Student: The target is an archaeal DUF3368 domain-containing protein: MIVSNSSPLMYLAKLGEIELLKKLFKKVVVPDEVYEEVVLKGKEGGFLDSLIIEKAVKDGWLQVKKVRSDADVLRFAPELDAGEVEVLCLARKIKPRPDLLLIDDASARAIAESFGFSVKGTLYVISMAFRKGLLTKNEAKEHIDKLVLVGFRISQEIYLQLIKELESA

The starting binder is a nanobody: EVQLVESGGGVVQPGGSLRLSCAASGSTVGLRLMYWYRQAAGIERELIATITSEGSTDYVDSVKGRFTISRDNSENTMYLQMNSLRAEDTGLYYCAAIGILGKQVKGYWGQGTLVTVSS

Computed backbone of the complex, before any changes:
């Protein structure tokens, strides 16, 4: 089971690939703040991404959990947004301990790693899906490029490394 | 920095043809892929065609056989030939591209050119 922040859900929905999370991880859990951001606020704005994510909740593999505050996490609150705070609070208390957190923001990832979590982002999901045969080489390349077009930030170094890895497989 | 400018949109009758152009200017050497998207009123932008710097193309099913994407790398220009136009092809057509500039991978969008298919 994994815990996800808003960004990976929103970007995978934009790619039409939210189901990769189900296939790779079976069960994904999000705190209330993430659900509010990606489903409730998205529906008010008319975004199709929110309807796709809402379906995943209704299908039962994407689960929403209540979060209790955690004093150690709250010491980092000035460096985290509300969703990131709730992701960390949830991850520290949920049973069983999550195998992985999905967080794209570099600062939030570093903080989550300092609490002993394994942390990956949206690009990892695409890469792992390719390695598992869920995406072809061309599909994975197209997804990475589309992420850039819809606003996902990626350094030249990481981009070229991913393309090279896809081509060498 | 890359700037993309579309042209060639207009009003055409069903069954007619139009040719769209997208001129790229600025630091175009790093452009990797170019795209045509379209947006009908009240709908999200949809990808319709892709072309690589090597000339490989791809299309969504709704335009396959009717639209042809091409690019002229010497003129830094991409084209979309649209044939057998239908009312549902009406919308704002955007050129898009990705490329590498400095330490970042960048996405670029044009302003759009309007295509109206009406009798």
């Amino acid at each position: 089971m994994i815990v996800s922040n808003s960004s990976p859900l929103m970007y995978l929905a934009k790619l039409g690939e939210i189901e990769l999370l189900k296939k790779l991880f079976k069960k994904v859990v999000v705190p209330d703040e993430v659900y509010e951001e990606v489903v409730l606020k998205g529906k008010e704005g008319g975004f199709l991404d929110s309807l796709i994510i809402e379906k995943a909740v209704k299908d039962g593999w994407l689960q929403v959990k209540k979060v209790r505050s955690d004093a150690d996490v709250l010491r980092f609150a000035p460096e985290l947004d509300a969703g990131e705070v709730e992701v960390l609070c949830l991850a520290r208390k949920i049973k069983p301990r999550p195998d992985l957190l999905l967080i794209d923001d570099a600062s939030a990832r570093a903080i989550a790693e300092s609490f002993g979590f394994s942390v990956k982002g949206t690009l990892y999901v695409i890469s792992m899906a390719f390695r598992k045969g869920l995406l072809t080489k061309n599909e994975a390349k197209e997804h990475i490029d589309k992420l850039v077009l819809v606003g996902f930030r990626i350094s030249q170094e990481i981009y070229l490394q991913l393309i090279k890895e896809l081509e060498s497989a | 920095e890359v700037q993309l400018v579309e042209s060639g949109g207009g009003v055409v009758q069903p069954g007619g043809s139009l040719r769209l152009s997208c001129a790229a200017s600025g630091s175009t050497v790093g452009l990797r892929l170019m795209y045509w998207y379209r947006q009908a009123a009240g709908i999200e932008r949809e990808l319709i065609a892709t072309i690589t710097s090597e000339g490989s193309t791809d299309y969504v099913d709704s335009v396959k056989g009717r639209f042809t994407i091409s690019r002229d790398n010497s003129e830094n220009t991409m084209y979309l030939q649209m044939n057998s136009l239908r009312a549902e092809d009406t919308g704002l057509y955007y050129c898009a591209a990705i490329g590498i500039l400095g330490k970042q991978v960048k996405g670029y969008w044009g302003q759009g050119t309007l295509v109206t298919v009406s009798s």

Numbering each chain sequentially, where do they meet?

Tutor: On a mostly helical patch. Binder Y35 in CDR1, framework Y37 and W109, and CDR3 residues A96 and I98 gather around target L149. Binder K103 and V105 form backbone hydrogen bonds with target Q156 and I154, respectively. However plausible, all structures and binding effects here are computed, not measured.

Student: What does the first trial, Y35->F + G107->E, do?

Tutor: It is predicted to weaken binding greatly. Binder Y35 rests against target L149, and G107 in CDR3 grazes target V148 and L149. The variant has no reliable pose. Glutamate may crowd those hydrophobic residues, but the lost tyrosine hydroxyl could also matter.

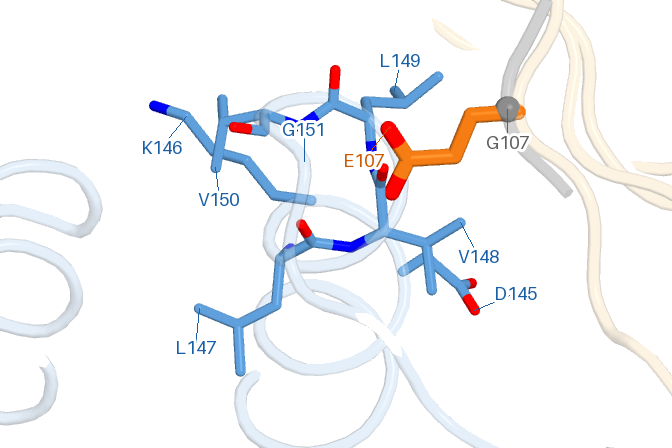
G107->E overlaid on the earlier pose near target V148 and L149, with the old side chain gray, the new orange and target residues blue. Throughout, dashed lines are the polar contacts of just the one model drawn; some don't hold up in repeat predictions, and the text doesn't count them.

Student: And A96->I + G107->L?

Tutor: Predicted binding is far weaker than the start's. Both small residues lie against target L149, and their replacements leave no convincing complex. Even hydrophobic side chains may be too bulky here.

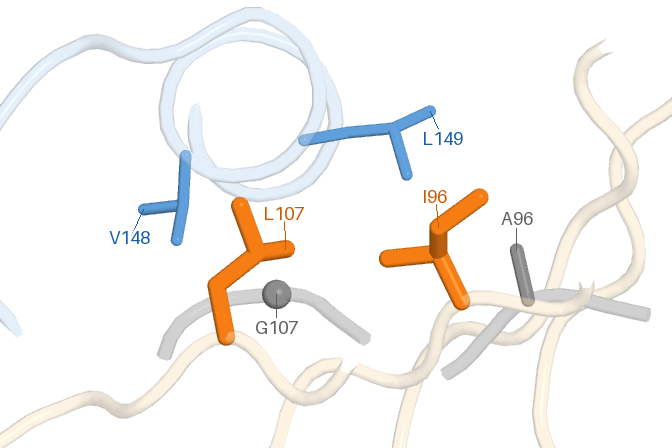
A96->I + G107->L beside target V148 and L149.

Student: What about A96->Y + V105->Y?

Tutor: This pair is predicted to weaken binding sharply. Binder A96 meets target L149, while V105 nestles among target V148, I154 and Y159. Two aromatic rings may overfill these spaces, though their placement is uncertain.

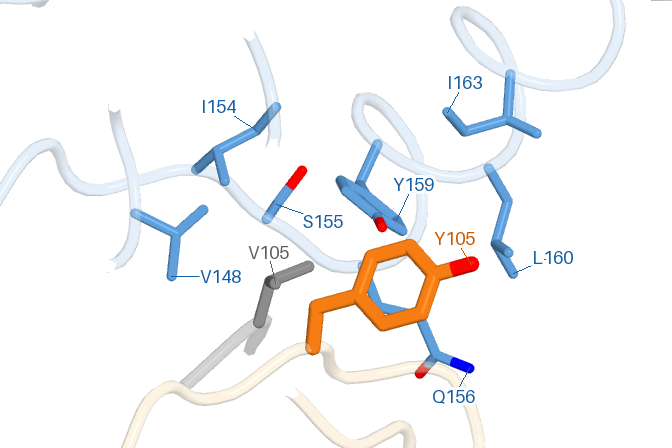
V105->Y overlaid on the earlier pose, with target V148, I154 and Y159.

Student: How does R32->L fare?

Tutor: It is predicted to strengthen binding and becomes the current lead. The CDR1 arginine has no consistent contact, whereas leucine brushes target Y159. A nonpolar neighbour may suit that ring, although the contact is slight.

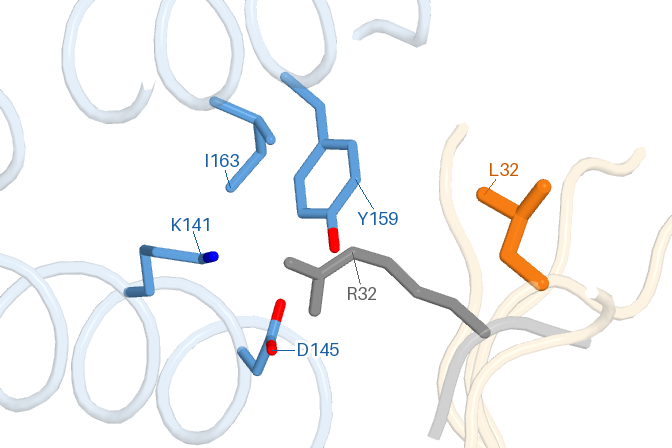
R32->L with target K141, D145, Y159 and I163.

Student: What does A96->I do alone?

Tutor: It is predicted to weaken binding greatly against the current lead. Alanine lightly touches target L149, and isoleucine yields no dependable pose. This single swap suggests there is little room for a larger side chain.

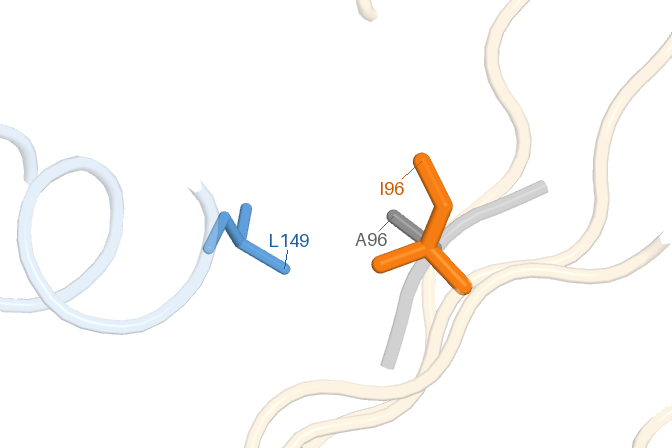
A96->I beside target L149.

Student: And G99->A + K106->Y?

Tutor: Together they are predicted to strengthen binding, so both join R32->L in the current lead. Binder position 99 makes no steady contact either way, and tyrosine skims target V148 as lysine does. These contacts don't explain the gain. Alanine might stiffen CDR3, but neither swap can be credited separately.

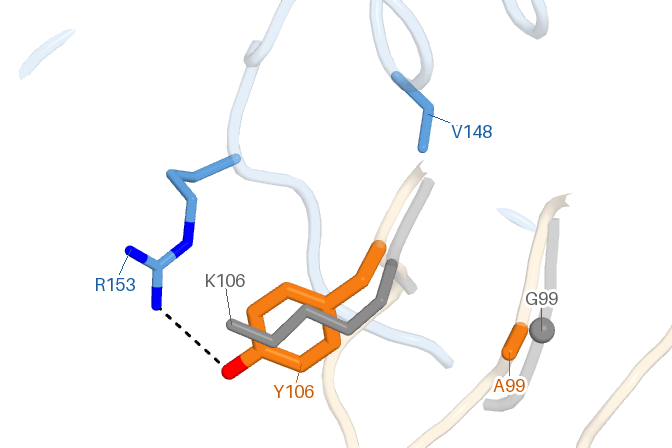
G99->A + K106->Y with target V148 and R153.

Student: What happens with A96->R + I98->V?

Tutor: Binding is predicted to weaken severely. Binder A96 sits against target L149, and I98 spans target D145, V148 and L149. No trustworthy pose emerges. Arginine may force bulk and charge into a tight spot, while valine may leave a gap.

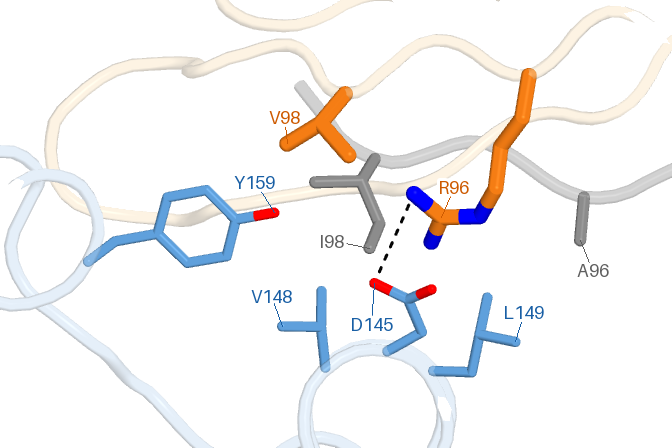
A96->R + I98->V with target D145, V148, L149 and Y159.

Student: How about A97->K + G107->D?

Tutor: The prediction is much weaker binding. Both original residues graze target L149, and the variant cannot be placed reliably. Charged groups are costly to strip of water, which, along with their added size, may count against them beside a leucine.

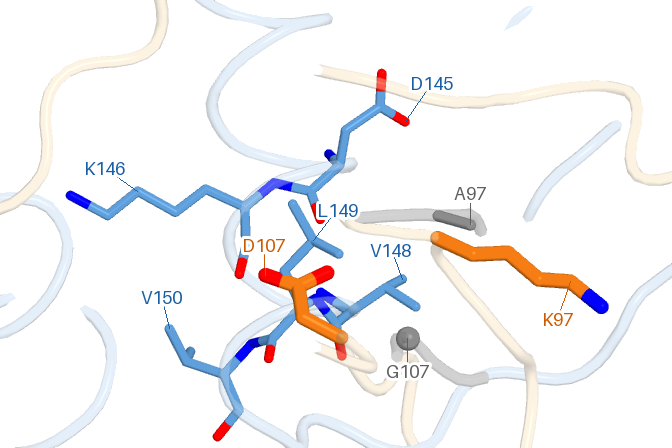
A97->K + G107->D overlaid on the earlier pose near target V148 and L149.

Student: And I98->R + I100->P?

Tutor: These are predicted to weaken binding drastically. Binder I98 covers target D145, V148 and L149, and I100 leans on target Q156. With no credible new pose, the explanation is tentative: arginine may spoil the nonpolar packing, and proline may distort CDR3.

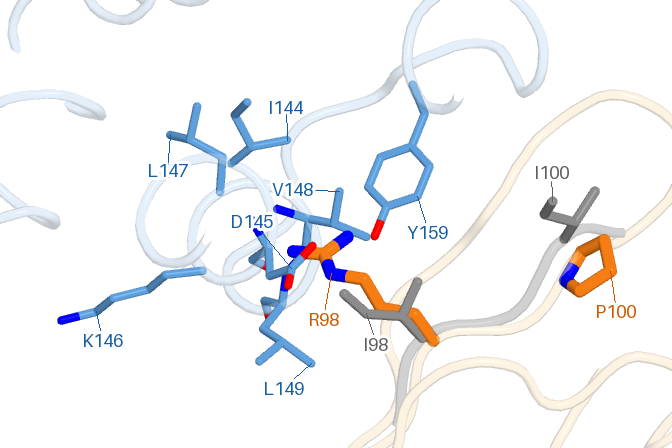
I98->R + I100->P overlaid on the earlier pose near target D145, V148 and L149.

Student: What does A96->I do now that the binder carries A99 and Y106?

Tutor: Again it is predicted to weaken binding greatly. Alanine fits against target L149, while isoleucine gives no reliable arrangement. The other CDR3 swaps apparently make no room for it.

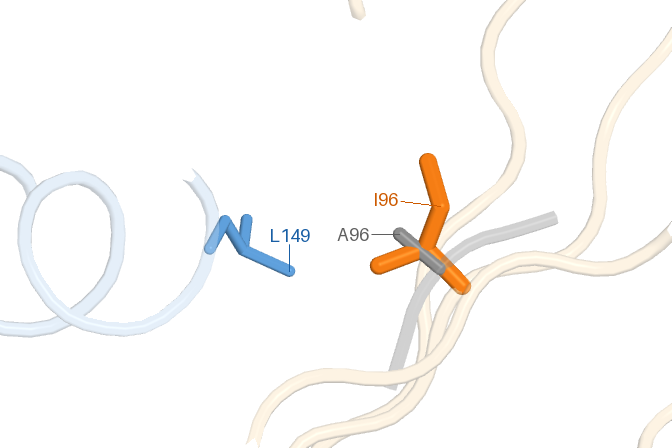
A96->I next to target L149.

Student: What comes of Q104->M + Y108->N?

Tutor: The pair is predicted to weaken binding, so the current lead stays. Binder Q104 skims target I154, S155 and Q156, whereas methionine presses against target R153, I154 and S155. Binder position 108 brushes target L149 either way. The contacts don't explain the loss, but closer packing at one position evidently guarantees nothing overall.

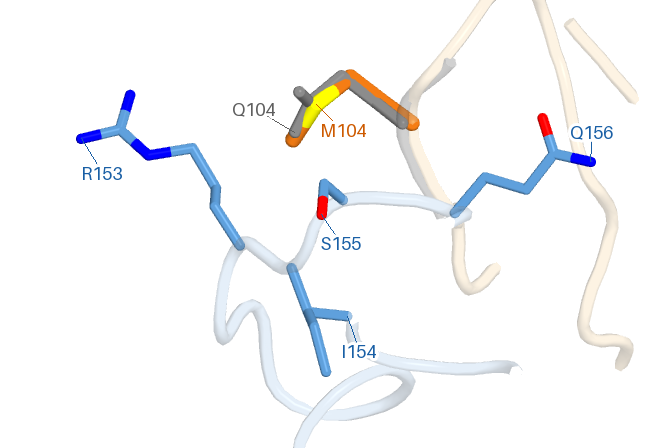
Q104->M with target R153, I154, S155 and Q156.

Student: And Y106->P + Y108->T?

Tutor: Predicted binding weakens sharply. The tyrosines only graze target V148 and L149, respectively, yet the variant has no dependable pose. Proline removes a backbone hydrogen-bond donor and might disturb neighbouring binder V105, though losing either ring could contribute.

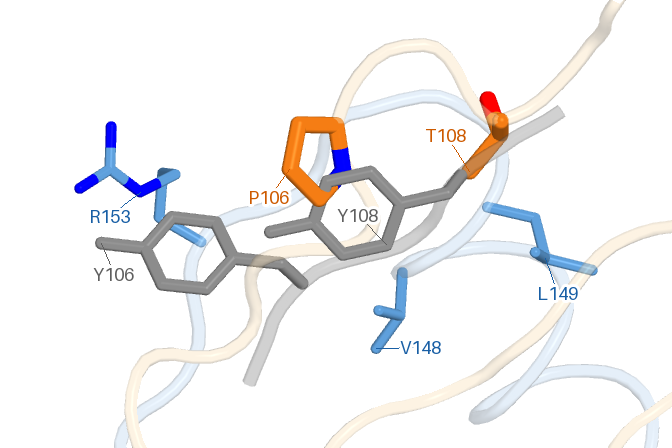
Y106->P + Y108->T overlaid on the earlier pose with target V148, L149 and R153.

Student: How does I98->K + Q104->M compare?

Tutor: It is predicted to bind far more weakly than the current lead, with no convincing complex. Lysine puts a charge where binder I98 covers target V148 and L149, a plausible cause. However, the swap at Q104, beside target S155, could also contribute.

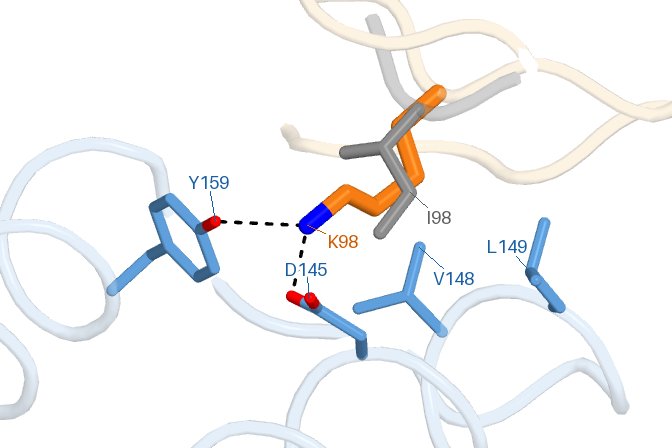
I98->K with target D145, V148, L149 and Y159.

Student: What about I98->M + Y106->E?

Tutor: This is predicted to weaken binding greatly. Methionine keeps isoleucine's contacts with target D145 and V148 but trades L149 for Y159. Glutamate replaces a light touch on target V148 with a salt bridge to target R153. That bridge may not repay the lost leucine packing or the missing tyrosine.

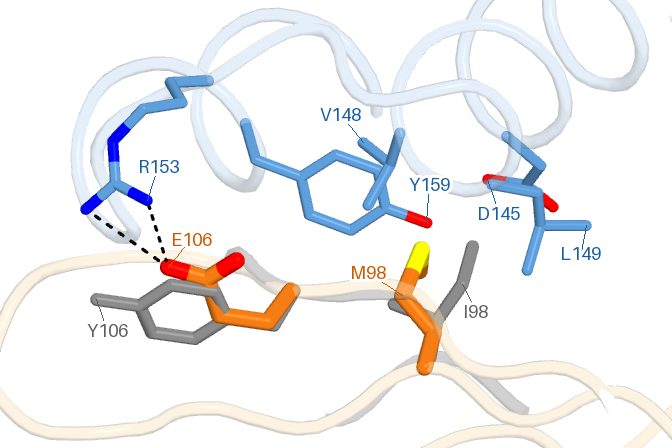
I98->M + Y106->E with target D145, V148, L149, R153 and Y159.

Student: And L31->I + L33->T?

Tutor: Binding is predicted to strengthen, and both CDR1 swaps enter the current lead. Binder position 31 has no steady contact before or after. L33 brushes target D145 and Y159, while threonine brushes target K141 and D145, charged neighbours that may suit its hydroxyl. Elsewhere, binder Y37 gains packing against target K146, and binder V105 loses its packing against target I154. Neither swap's share is isolated.

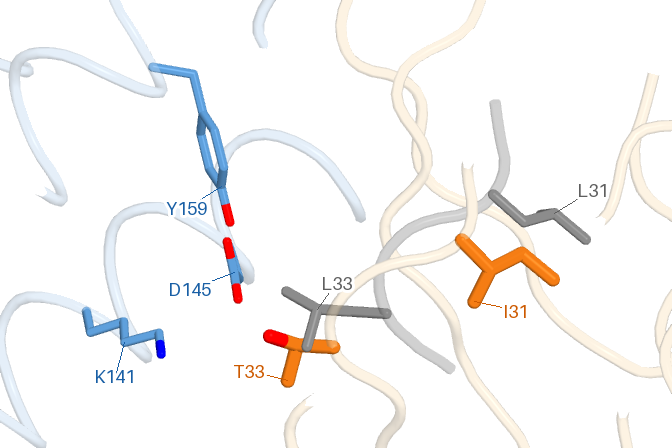
L31->I + L33->T with target K141, D145 and Y159.

Student: How does I98->N + G107->L fare?

Tutor: It is predicted to weaken binding severely. In the current lead, binder I98 lies across target D145, V148, L149 and Y159, and binder G107 grazes target V148 and L149. The variant cannot be placed with confidence. Asparagine may give up nonpolar packing, while leucine may crowd a space that suits glycine.

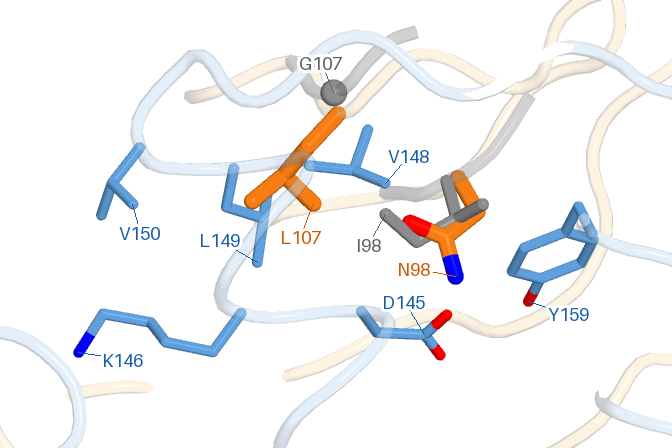
I98->N + G107->L overlaid on the earlier pose with target D145, V148, L149 and Y159.

Student: What does Y35->W do?

Tutor: It is predicted to weaken binding, so tyrosine stays. In the current lead, Y35 both rests against and hydrogen-bonds to target D145. Tryptophan contacts target D145 and L149 but loses that bond. Binder T33 gains a hydrogen bond to target D145, and binder L32 and V105 settle against target Y159 and I154. Meanwhile, binder Y37, L47 and I100 lose packing against target K146, E142 and L160, respectively. The larger ring seems to shift the interface at a net cost.

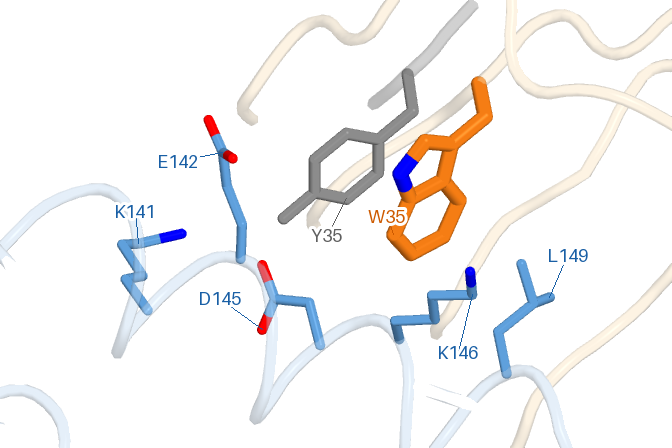
Y35->W with target E142, D145, K146 and L149.

Student: Which design ranks highest overall?

Tutor: The one carrying L31->I + R32->L + L33->T + G99->A + K106->Y. It is predicted to bind far more strongly than the start, with a confidently modelled interface. Its sequence is: EVQLVESGGGVVQPGGSLRLSCAASGSTVGILTMYWYRQAAGIERELIATITSEGSTDYVDSVKGRFTISRDNSENTMYLQMNSLRAEDTGLYYCAAIAILGKQVYGYWGQGTLVTVSS

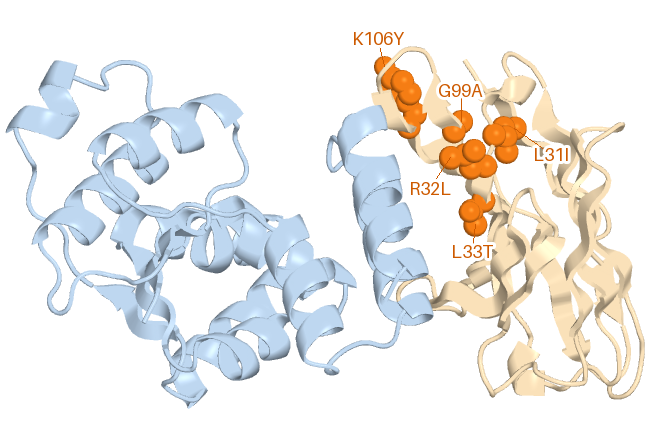
The whole final complex, with the target pale blue, the binder pale orange and the side chains that differ from the start as orange spheres.

Student: So what does this target want from a binder?

Tutor: The predictions favor a close, nonpolar fit around target V148, L149 and Y159. Binder I98 reaches all three, and binder V105 covers V148 and Y159. Binder Y37, A96 and W109 surround target L149, with the tryptophan also hydrogen-bonding to its backbone, while binder I100 rests on target Q156 and L160.

Polar contacts frame that core. Tyrosine is favored over tryptophan at binder position 35, where it hydrogen-bonds to target D145, and the backbones of binder K103 and V105 pair with those of target Q156 and I154. At the binder's edges, the predictions prefer leucine to arginine at 32, and favor I31 with T33 and A99 with Y106 as pairs.

They argue against added bulk or charge in the core. Every variant that enlarges binder A96 or G107, replaces I98 or puts proline into CDR3 is predicted to bind far more weakly, although only A96->I is seen alone. The favored pattern is alanine at 96, isoleucine at 98 and glycine at 107, fitted closely around target L149.